Scientist: The target is putative GIY-YIG domain-containing protein 242L from Invertebrate iridescent virus 6: MEEKNGWNIYMVTMKNGNIYTGISNNVLKRFDTHCNGKGAKCLRGKGPLKLSWFSKANYSHGEAASLEYTIKKQTKKVKLQIIKLNVLDVKTFLNGKMK

The starting antibody Fv is: VH: EVQLVESGGGLVQPGGSLRLSCAASGFTFSDYIMNWVRQAPGKGLEWVGEIFKLFFDYTTHYAESVKGRFTISRDDSKNSLYLQMNSLKTEDTAVYYCARVGYDALGDGSYAYFFDPWGQGTTVTVSS VL: DIVMTQTPLSLSVTPGQPASISCKSSQSLVEEDGIIFLNWVLQKPGQSPQRLIYEVDILASGVPDRFSGSGSGTDFTLKISRVEAEDVGVYYCMQQVELGTFGQGTKLEIK

Co-folded model of the target and the binder:
């Protein structure tokens, strides 16, 4: 029943429909920081922001960083698929796409 | 200190094969995506390809100029990256570098990604 | 493939003077989330390449603040406000949006 704290991948949709990908060990707090204008510079002034998805699977910090690197290089279409399908384990999803 | 050292370069005839190695130290090699980059004499840098870590089933991608001829592999237990080069051509003559994809947290809590470190390079000469 | 074109290919600068290097991509480096994977790499004489600027305008650790980067879309610029002797080398722009490609390089020399 207990799940250990770890790192998650998340996606924030901006007012213009662009999608920001990030990593955090506390996604809800990080999203709140973005909404208050204290988060990533590229999100400032881009509100209203929506937390459109975050992974249910937890990762180590290094795994999450590698996932962020990989996802940021994907097309908007792929990012929208992750959101629409509510992907639970984005590592498995990406491995299917990268083959 | 974080270090990458290439080896295995040499003189080879067109159509030949050669295997390059890149030995890593000072960091947990298995945690990082790795790249090969080459530099022909008097020319600029050319990306050759990349290999992901076990987390991504060691997926590889290649520049079109080498696809089908070059194979990137890694042995995480030996902290080593490899480049198998087959069907070598004179245009493959270059210094070959390995490079790690590093990352840093920025002041706003986001992350940036870059090649660091680079190795010292090993020279491959393809001539008849 | 995305082609990266640098100008000038060679630049000779009096110490203390500014320098500017242009990099153009053959396609827009798409802003999916406001991040552009456009990096600058420096290769000093007799050395392997080293990181300089990443994501257009973020200075790598240890890079002096006289260096700056800018740009968007297809047009990117590296500037040095006051060139010093240790700045000599070849500067490359690089994109990682689609696989990876480098510009031809710009050789910076001291007059």
């Amino acid at each position: 029943m207990e799940e250990k704290n770890g790192w998650n991948i998340y996606m924030v949709t901006m007012k213009n429909g662009n999608i920001y990908t990030g990593i955090s060990n506390n996604v809800l707090k990080r999203f709140d920081t973005h909404c208050n204008g204290k988060g990533a510079k590229c999100l400032r002034g881009k509100g209203p922001l929506k937390l459109s998805w975050f992974s249910k699977a937890n990762y180590s910090h290094g795994e999450a960083a590698s996932l962020e690197y990989t996802i940021k290089k994907q097309t908007k279409k792929v990012k929208l698929q992750i959101i629409k399908l509510n992907v639970l384990d984005v590592k498995t999803f990406l491995n299917g796409k990268m083959k | 200190e974080v270090q990458l050292v290439e080896s295995g370069g040499g003189l080879v005839q067109p159509g030949g094969s050669l295997r390059l190695s890149c030995a890593a130290s000072g960091f947990t090699f298995s945690d990082y995506i790795m790249n090969w980059v080459r530099q022909a004499p008097g020319k600029g840098l050319e990306w050759v390809g990349e290999i992901f870590k076990l987390f991504f089933d060691y997926t590889t991608h290649y520049a079109e100029s080498v696809k089908g001829r070059f194979t990137i592999s890694r042995d995480d237990s030996k902290n080593s990256l490899y480049l198998q080069m087959n069907s070598l051509k004179t245009e493959d003559t270059a210094v070959y570098y390995c490079a790690r994809v590093g990352y840093d947290a920025l002041g706003d809590g986001s992350y940036a990604y870059f090649f660091d470190p680079w190795g010292q390079g090993t020279t491959v000469t393809v001539s008849s | 493939d995305i082609v990266m074109t640098q100008t000038p290919l060679s630049l000779s600068v009096t110490p203390g003077q500014p320098a500017s290097i242009s990099c153009k991509s053959s396609q827009s480096l798409v802003e999916e989330d406001g991040i552009i994977f456009l990096n600058w790499v420096l290769q000093k004489p007799g050395q392997s390449p080293q990181r300089l600027i990443y994501e257009v305008d973020i200075l790598a650790s240890g890079v002096p603040d006289r260096f700056s980067g800018s740009g968007s879309g297809t047009d990117f610029t590296l500037k040095i406000s006051r060139v010093e002797a240790e700045d000599v080398g070849v500067y490359y722009c690089m994109q990682q949006v689609e696989l990876g490609t480098f510009g031809q390089g710009t050789k910076l020399e001291i007059k």

Where do they meet?

Colleague: Mainly along the target helix carrying Ala65, Glu68, Tyr69 and Lys72. CDR-H3 lies against it, CDR-H2 reaches toward the target's C-terminus, and CDR-L1 faces a cluster of lysines. Numbering is sequential along each chain; antibody residues are marked VH or VL, and unmarked residues are the target's. All structures are computer models, and effects on binding are predicted from them, not measured.

Scientist: What happens with VH Phe55Asn and VH Tyr113Arg?

Colleague: The variant ranks far lower than the start and has no reliable pose. Originally, VH Phe55 nestles among Tyr59, Glu63, Leu67 and Lys91, while VH Tyr113 lies against Ala65 and Tyr69 and hydrogen-bonds to Glu68. Losing either ring could be responsible.

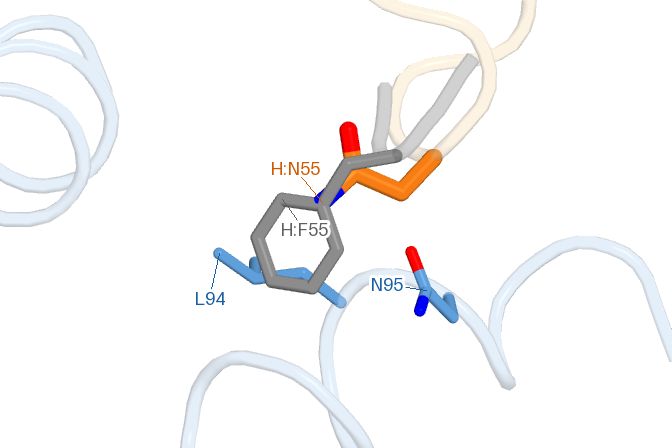
VH Phe55Asn near target Leu94 and Asn95, with the old binder overlaid on the new pose, the old side chain gray, the new orange and target residues blue. These views use one predicted model apiece and draw its polar contacts as dashes; only those that persist from model to model count as bonds in the text.

Scientist: And VH Tyr111Ala with VL Asp33Tyr?

Colleague: The modelled interface deteriorates. Alanine gives up the VH ring's contacts with Ile23 and His61. The VL tyrosine meets Gln74 and Thr75, abandoning Tyr20 and the salt bridge to Lys72.

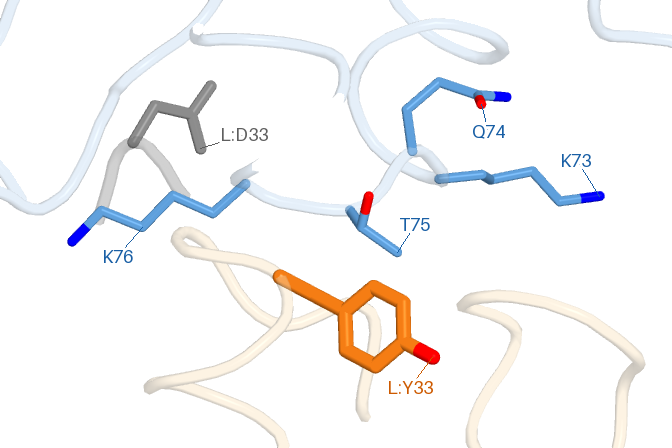
VL Asp33Tyr near target Gln74 and Thr75, with the old binder overlaid on the new pose.

Scientist: What about VH Phe55Glu with VH Thr59Phe?

Colleague: It is predicted to bind far worse, and its placement is uncertain. An acid replaces the ring beside acidic Glu63, and a bulky ring replaces the threonine touching Met98. Repulsion or crowding might contribute.

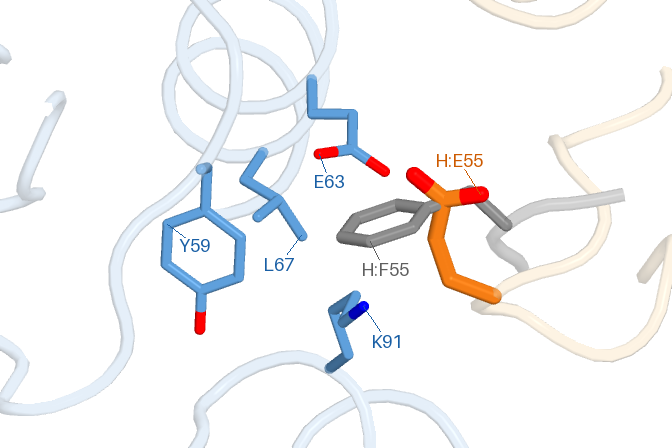
VH Phe55Glu with target Tyr59, Glu63, Leu67 and Lys91.

Scientist: VH Phe52Asp alone?

Colleague: That ranks far lower, without a dependable pose. The phenylalanine rests against Met98, a nonpolar contact that a short, charged side chain probably cannot replace.

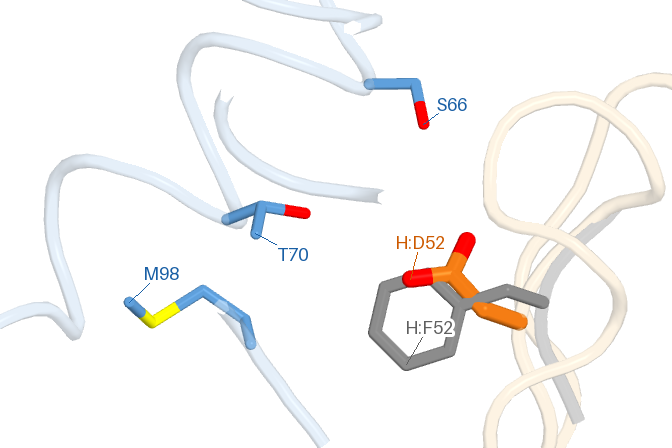
VH Phe52Asp with target Ser66, Thr70 and Met98.

Scientist: How does VH Glu50Val fare?

Colleague: It ranks slightly higher and becomes the working design, the basis for further edits and comparisons. The glutamate only grazes Lys73, and valine makes no persistent target contact. Elsewhere, VL Glu32 gains a salt bridge to Lys79 and VL Phe37 leaves Lys73, so any benefit seems indirect.

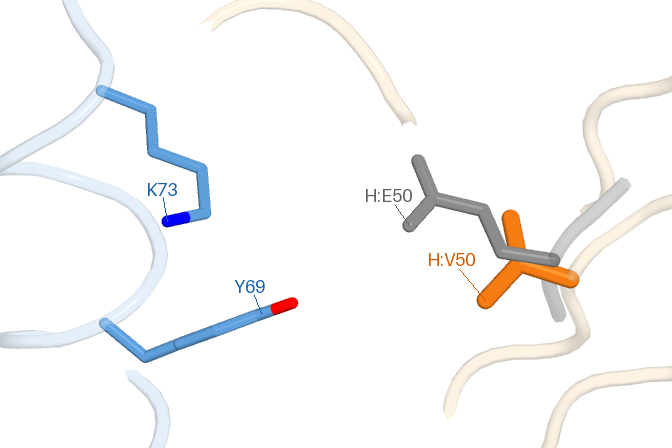
VH Glu50Val with target Tyr69 and Lys73.

Scientist: And VH Val101Leu?

Colleague: The ranking is essentially unchanged, so valine stays. Both side chains touch Tyr69. Gains elsewhere, including VH Thr59 against Lys99, come with losses, including VH Ile33 against Tyr69.

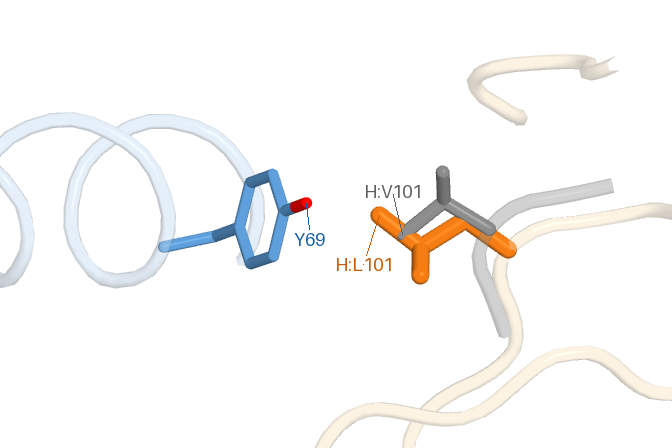
VH Val101Leu with target Tyr69.

Scientist: What of VH Phe56Pro, VH Tyr111Asn and VL Glu32Ser together?

Colleague: Predicted binding is far worse, and no trustworthy pose emerges. The edits remove a ring against Ser66, Leu67 and Met98, another against Ile23 and His61, and the acid paired with Lys79. Proline may also distort CDR-H2, but these effects cannot be separated.

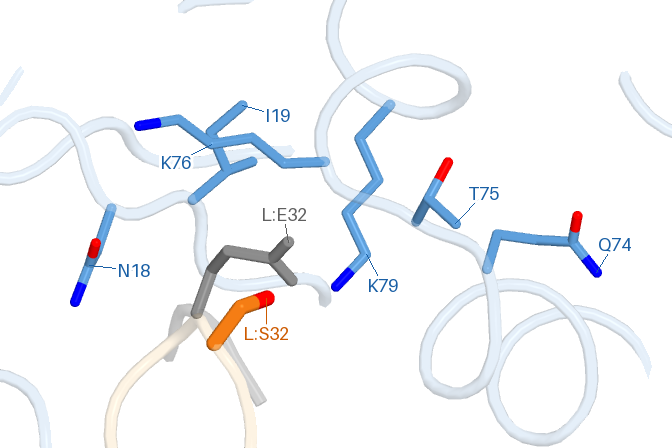
VL Glu32Ser with target Asn18, Lys76 and Lys79.

Scientist: VH Phe55Asp with VL Glu32Gly?

Colleague: This pair ranks lower. The aspartate forms a salt bridge with Lys91, but sits near the like charge of Glu63 and loses the ring's contacts with Tyr59 and Leu67. Glycine keeps a backbone hydrogen bond to Asn18 while forfeiting the Lys79 salt bridge.

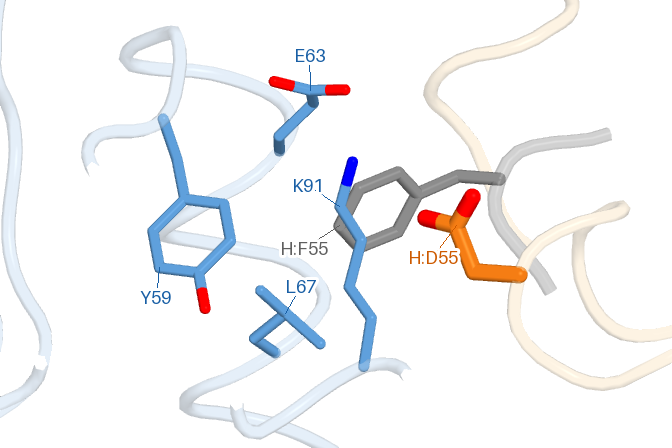
VH Phe55Asp with target Tyr59, Glu63, Leu67 and Lys91.

Scientist: How about VH Asp57Leu, VH Ala105Tyr and VL Gln96Leu?

Colleague: The modelled interface improves, and all three enter the working design. VL Leu96 trades a hydrogen bond to Tyr69 for nonpolar contact, which may suit that ring, and keeps its backbone bond to Lys73. VH Leu57 only brushes Asn95, as the aspartate does, and VH Tyr105 just reaches Arg30, whereas alanine has no lasting contact. No single edit can take the credit.

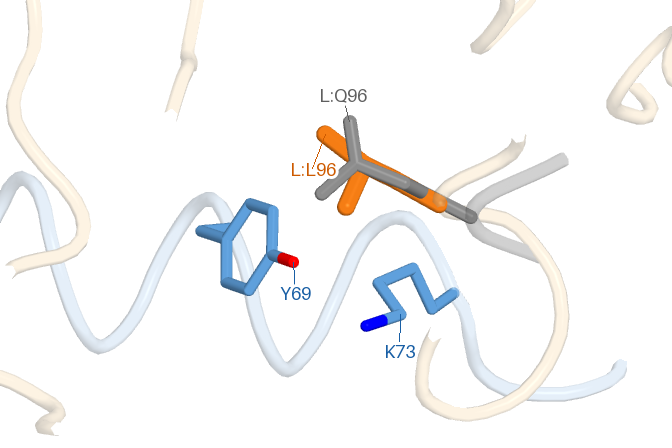
VL Gln96Leu with target Tyr69 and Lys73.

Scientist: What do VH Asp31Leu, VH Ile33His and VL Asp33Leu do?

Colleague: They rank far lower, leaving the pose unresolved. Leucine can reproduce neither the hydrogen bond from VH Asp31 to Ser60 nor the salt bridge from VL Asp33 to Lys72. Histidine also puts a polar ring where VH Ile33 meets Ser66 and Tyr69.

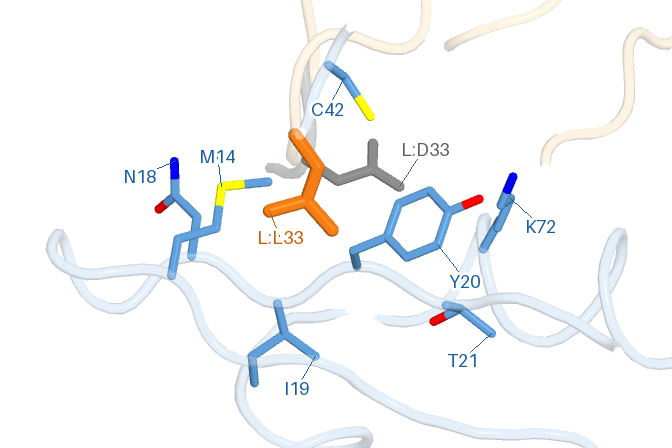
VL Asp33Leu with target Tyr20 and Lys72.

Scientist: And VH Asp31Glu with VH Tyr111Asn?

Colleague: The variant is predicted to bind worse. The longer acid keeps the Ser60 hydrogen bond but approaches Glu3, another negative charge. Asparagine bonds to Glu68 in place of the tyrosine's contacts with Ile23 and His61. Either change could carry the cost.

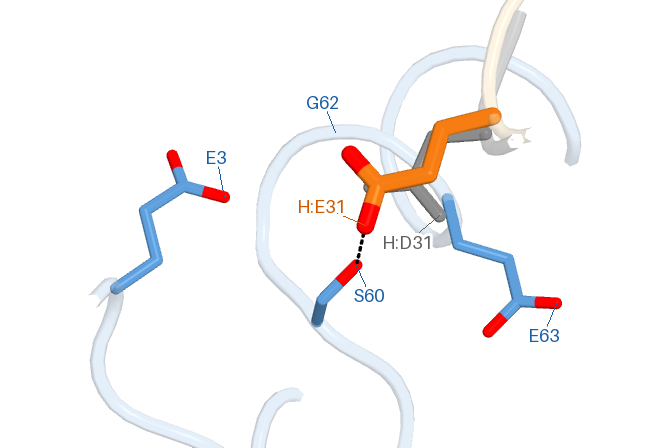
VH Asp31Glu with target Glu3, Ser60, Gly62 and Glu63.

Scientist: VH Phe55Thr with VL Glu98Tyr?

Colleague: It ranks far lower and cannot be placed reliably. In the working design, VH Phe55 only skims Lys91 and Thr92, and VL Glu98 hardly reaches Lys99, so the contacts do not explain the drop.

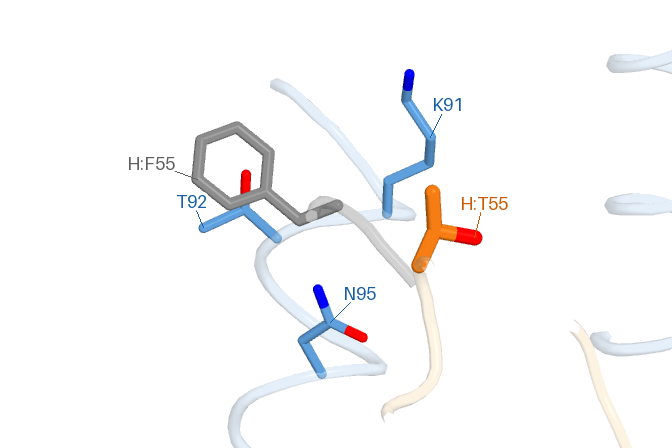
VH Phe55Thr with target Lys91, Thr92 and Asn95.

Scientist: What about VH Tyr111Thr with VL Ile35Glu?

Colleague: Predicted binding is better, and both edits carry forward. Where isoleucine merely grazes Lys72, VL Glu35 forms a salt bridge and also lies against Tyr20 and Cys42. VH Thr111 hydrogen-bonds to Glu68, while VH Tyr105 now meets Trp7 and bonds to the Ile23 backbone. These gains may offset the lost ring, so threonine itself is not necessarily an advantage.

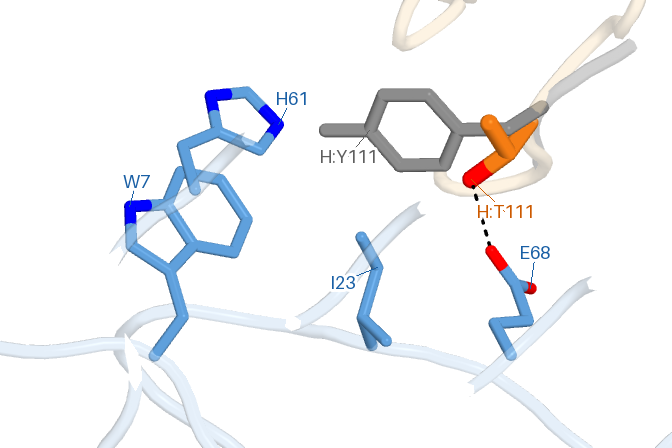
VH Tyr111Thr with target Trp7, Ile23, His61 and Glu68.

Scientist: And VH Val101Leu paired with VL Gly100Ser?

Colleague: This ranks higher and becomes the working design. Leucine keeps valine's contact with Tyr69, and neither residue at VL 100 steadily touches the target. Elsewhere, VL Glu31 gains a salt bridge to Lys73. Since the leucine alone is neutral in an earlier design, serine may help indirectly, though the surrounding sequence also differs.

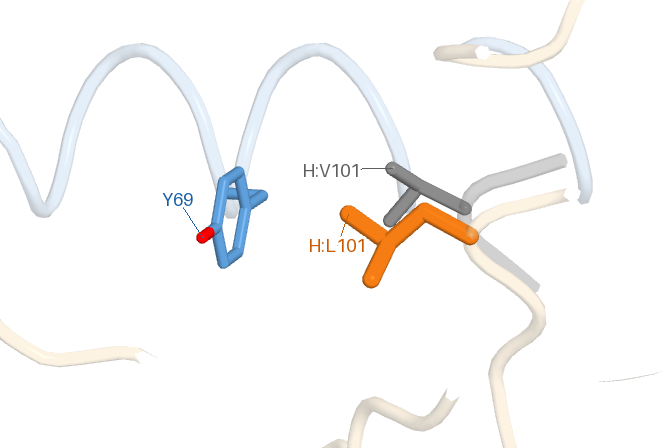
VH Val101Leu beside target Tyr69.

Scientist: VH Phe55Asp by itself?

Colleague: Predicted binding holds about level, and phenylalanine stays. The ring now lies by Lys91 and Asn95; aspartate keeps both contacts and adds a hydrogen bond to Thr92. In this setting, the ring appears dispensable.

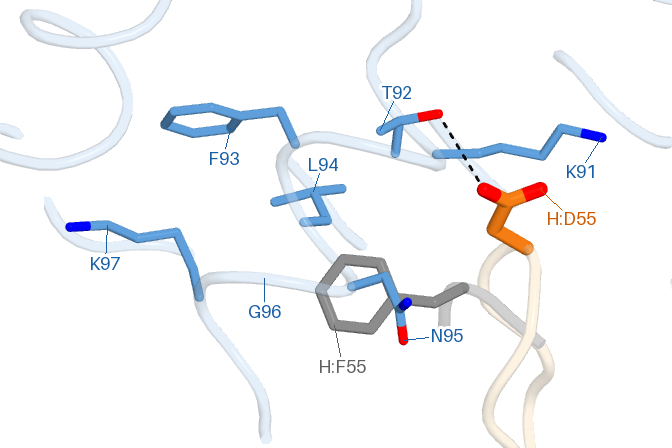
VH Phe55Asp with target Lys91, Thr92 and Asn95.

Scientist: How about VH Phe55Tyr with VL Val97Asp?

Colleague: The modelled interface deteriorates. Tyrosine preserves the contacts with Lys91 and Asn95, but VL Asp97 loses the backbone hydrogen bond to Lys73 despite its complementary charge. That loss may matter, as may VH Tyr113 easing off Ala65.

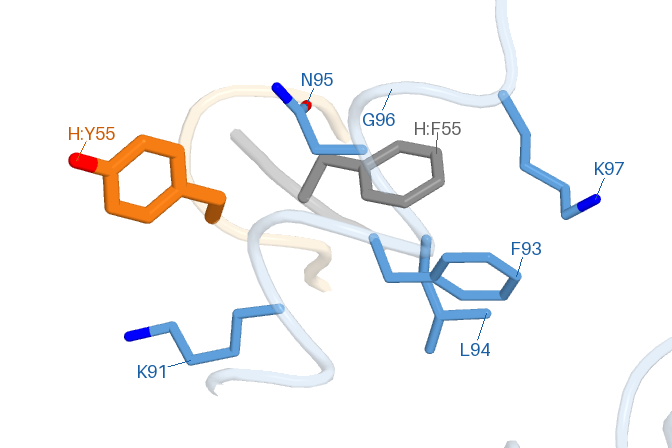
VH Phe55Tyr with target Lys91 and Asn95.

Scientist: What happens with VH Tyr32His, VH Phe55Gln and VH Asp108Tyr?

Colleague: Together they rank far lower. Histidine loses a faint touch on Gly62 and Ser66, and glutamine meets Lys91 and Asn95 only loosely. VH Tyr108 retains the aspartate's contacts with Gly39 and Ala40. VH Asp31 also loses Ser60 and VH Ile33 loses Ser66, so a disturbed CDR-H1 may contribute.

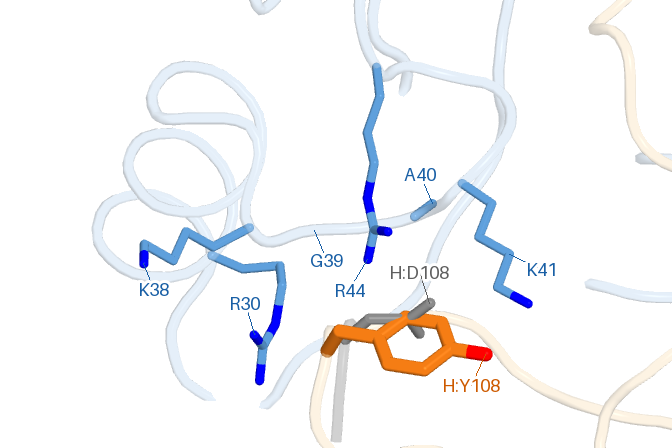
VH Asp108Tyr with target Gly39, Ala40 and Lys41.

Scientist: And VH Phe56His with VH Tyr113Ile?

Colleague: It is predicted to bind far worse, with no credible pose. VH Phe56 scarcely reaches Asn95, whereas VH Tyr113 lies along Ala65 and Tyr69, hydrogen-bonding to their backbones and to Glu68. Losing the tyrosine seems the likelier cause, though it is not isolated.

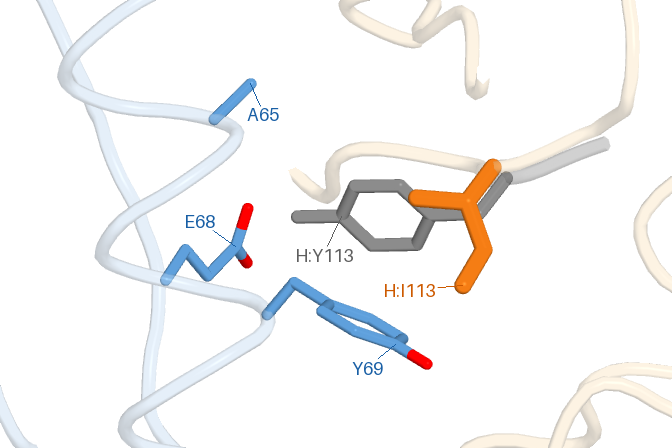
VH Tyr113Ile with target Ala65, Glu68 and Tyr69.

Scientist: Which design is best overall?

Colleague: The working design, which ranks far higher than the start. It carries VH Glu50Val, VH Asp57Leu, VH Val101Leu, VH Ala105Tyr and VH Tyr111Thr, plus VL Ile35Glu, VL Gln96Leu and VL Gly100Ser, and its interface is predicted with confidence.

Its sequence is: VH: EVQLVESGGGLVQPGGSLRLSCAASGFTFSDYIMNWVRQAPGKGLEWVGVIFKLFFLYTTHYAESVKGRFTISRDDSKNSLYLQMNSLKTEDTAVYYCARLGYDYLGDGSTAYFFDPWGQGTTVTVSS VL: DIVMTQTPLSLSVTPGQPASISCKSSQSLVEEDGEIFLNWVLQKPGQSPQRLIYEVDILASGVPDRFSGSGSGTDFTLKISRVEAEDVGVYYCMQLVELSTFGQGTKLEIK

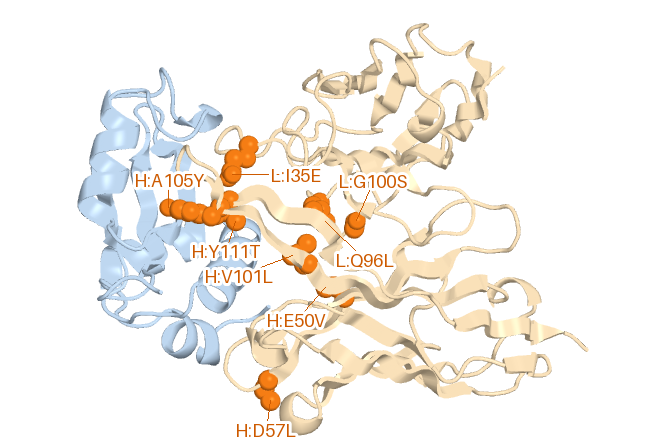
The whole final complex, with the target pale blue, the binder pale orange and side chains that differ from the start as orange spheres.

Scientist: So what does this target want from a binder?

Colleague: The predictions favor tyrosines that combine packing with hydrogen bonding: VH Tyr113 and VH Tyr103 along the helix, and VH Tyr105 by Trp7, Ile23 and His61. Aliphatic side chains at VH 33 and VH 101 cover Tyr69. Acids suit the lysines, with VL Asp33 and VL Glu35 at Lys72, VL Glu31 at Lys73, and VL Asp57 at Lys41. Hydrogen bonds from VH Asp31 to Ser60, VH Thr111 to Glu68 and the CDR-L3 backbone to Lys73 round out the modelled fit.

They disfavor aspartate at VH 52. More tentatively, because the edits come in combination, they argue against replacing VH Tyr113 or VH Asp31, removing the charge of VL Asp33, or putting aspartate at VL 97. VH 55 tolerates aspartate in the final setting, but no variant altering it ranks higher, and a smaller residue at VH 111 comes out ahead only alongside VL Glu35.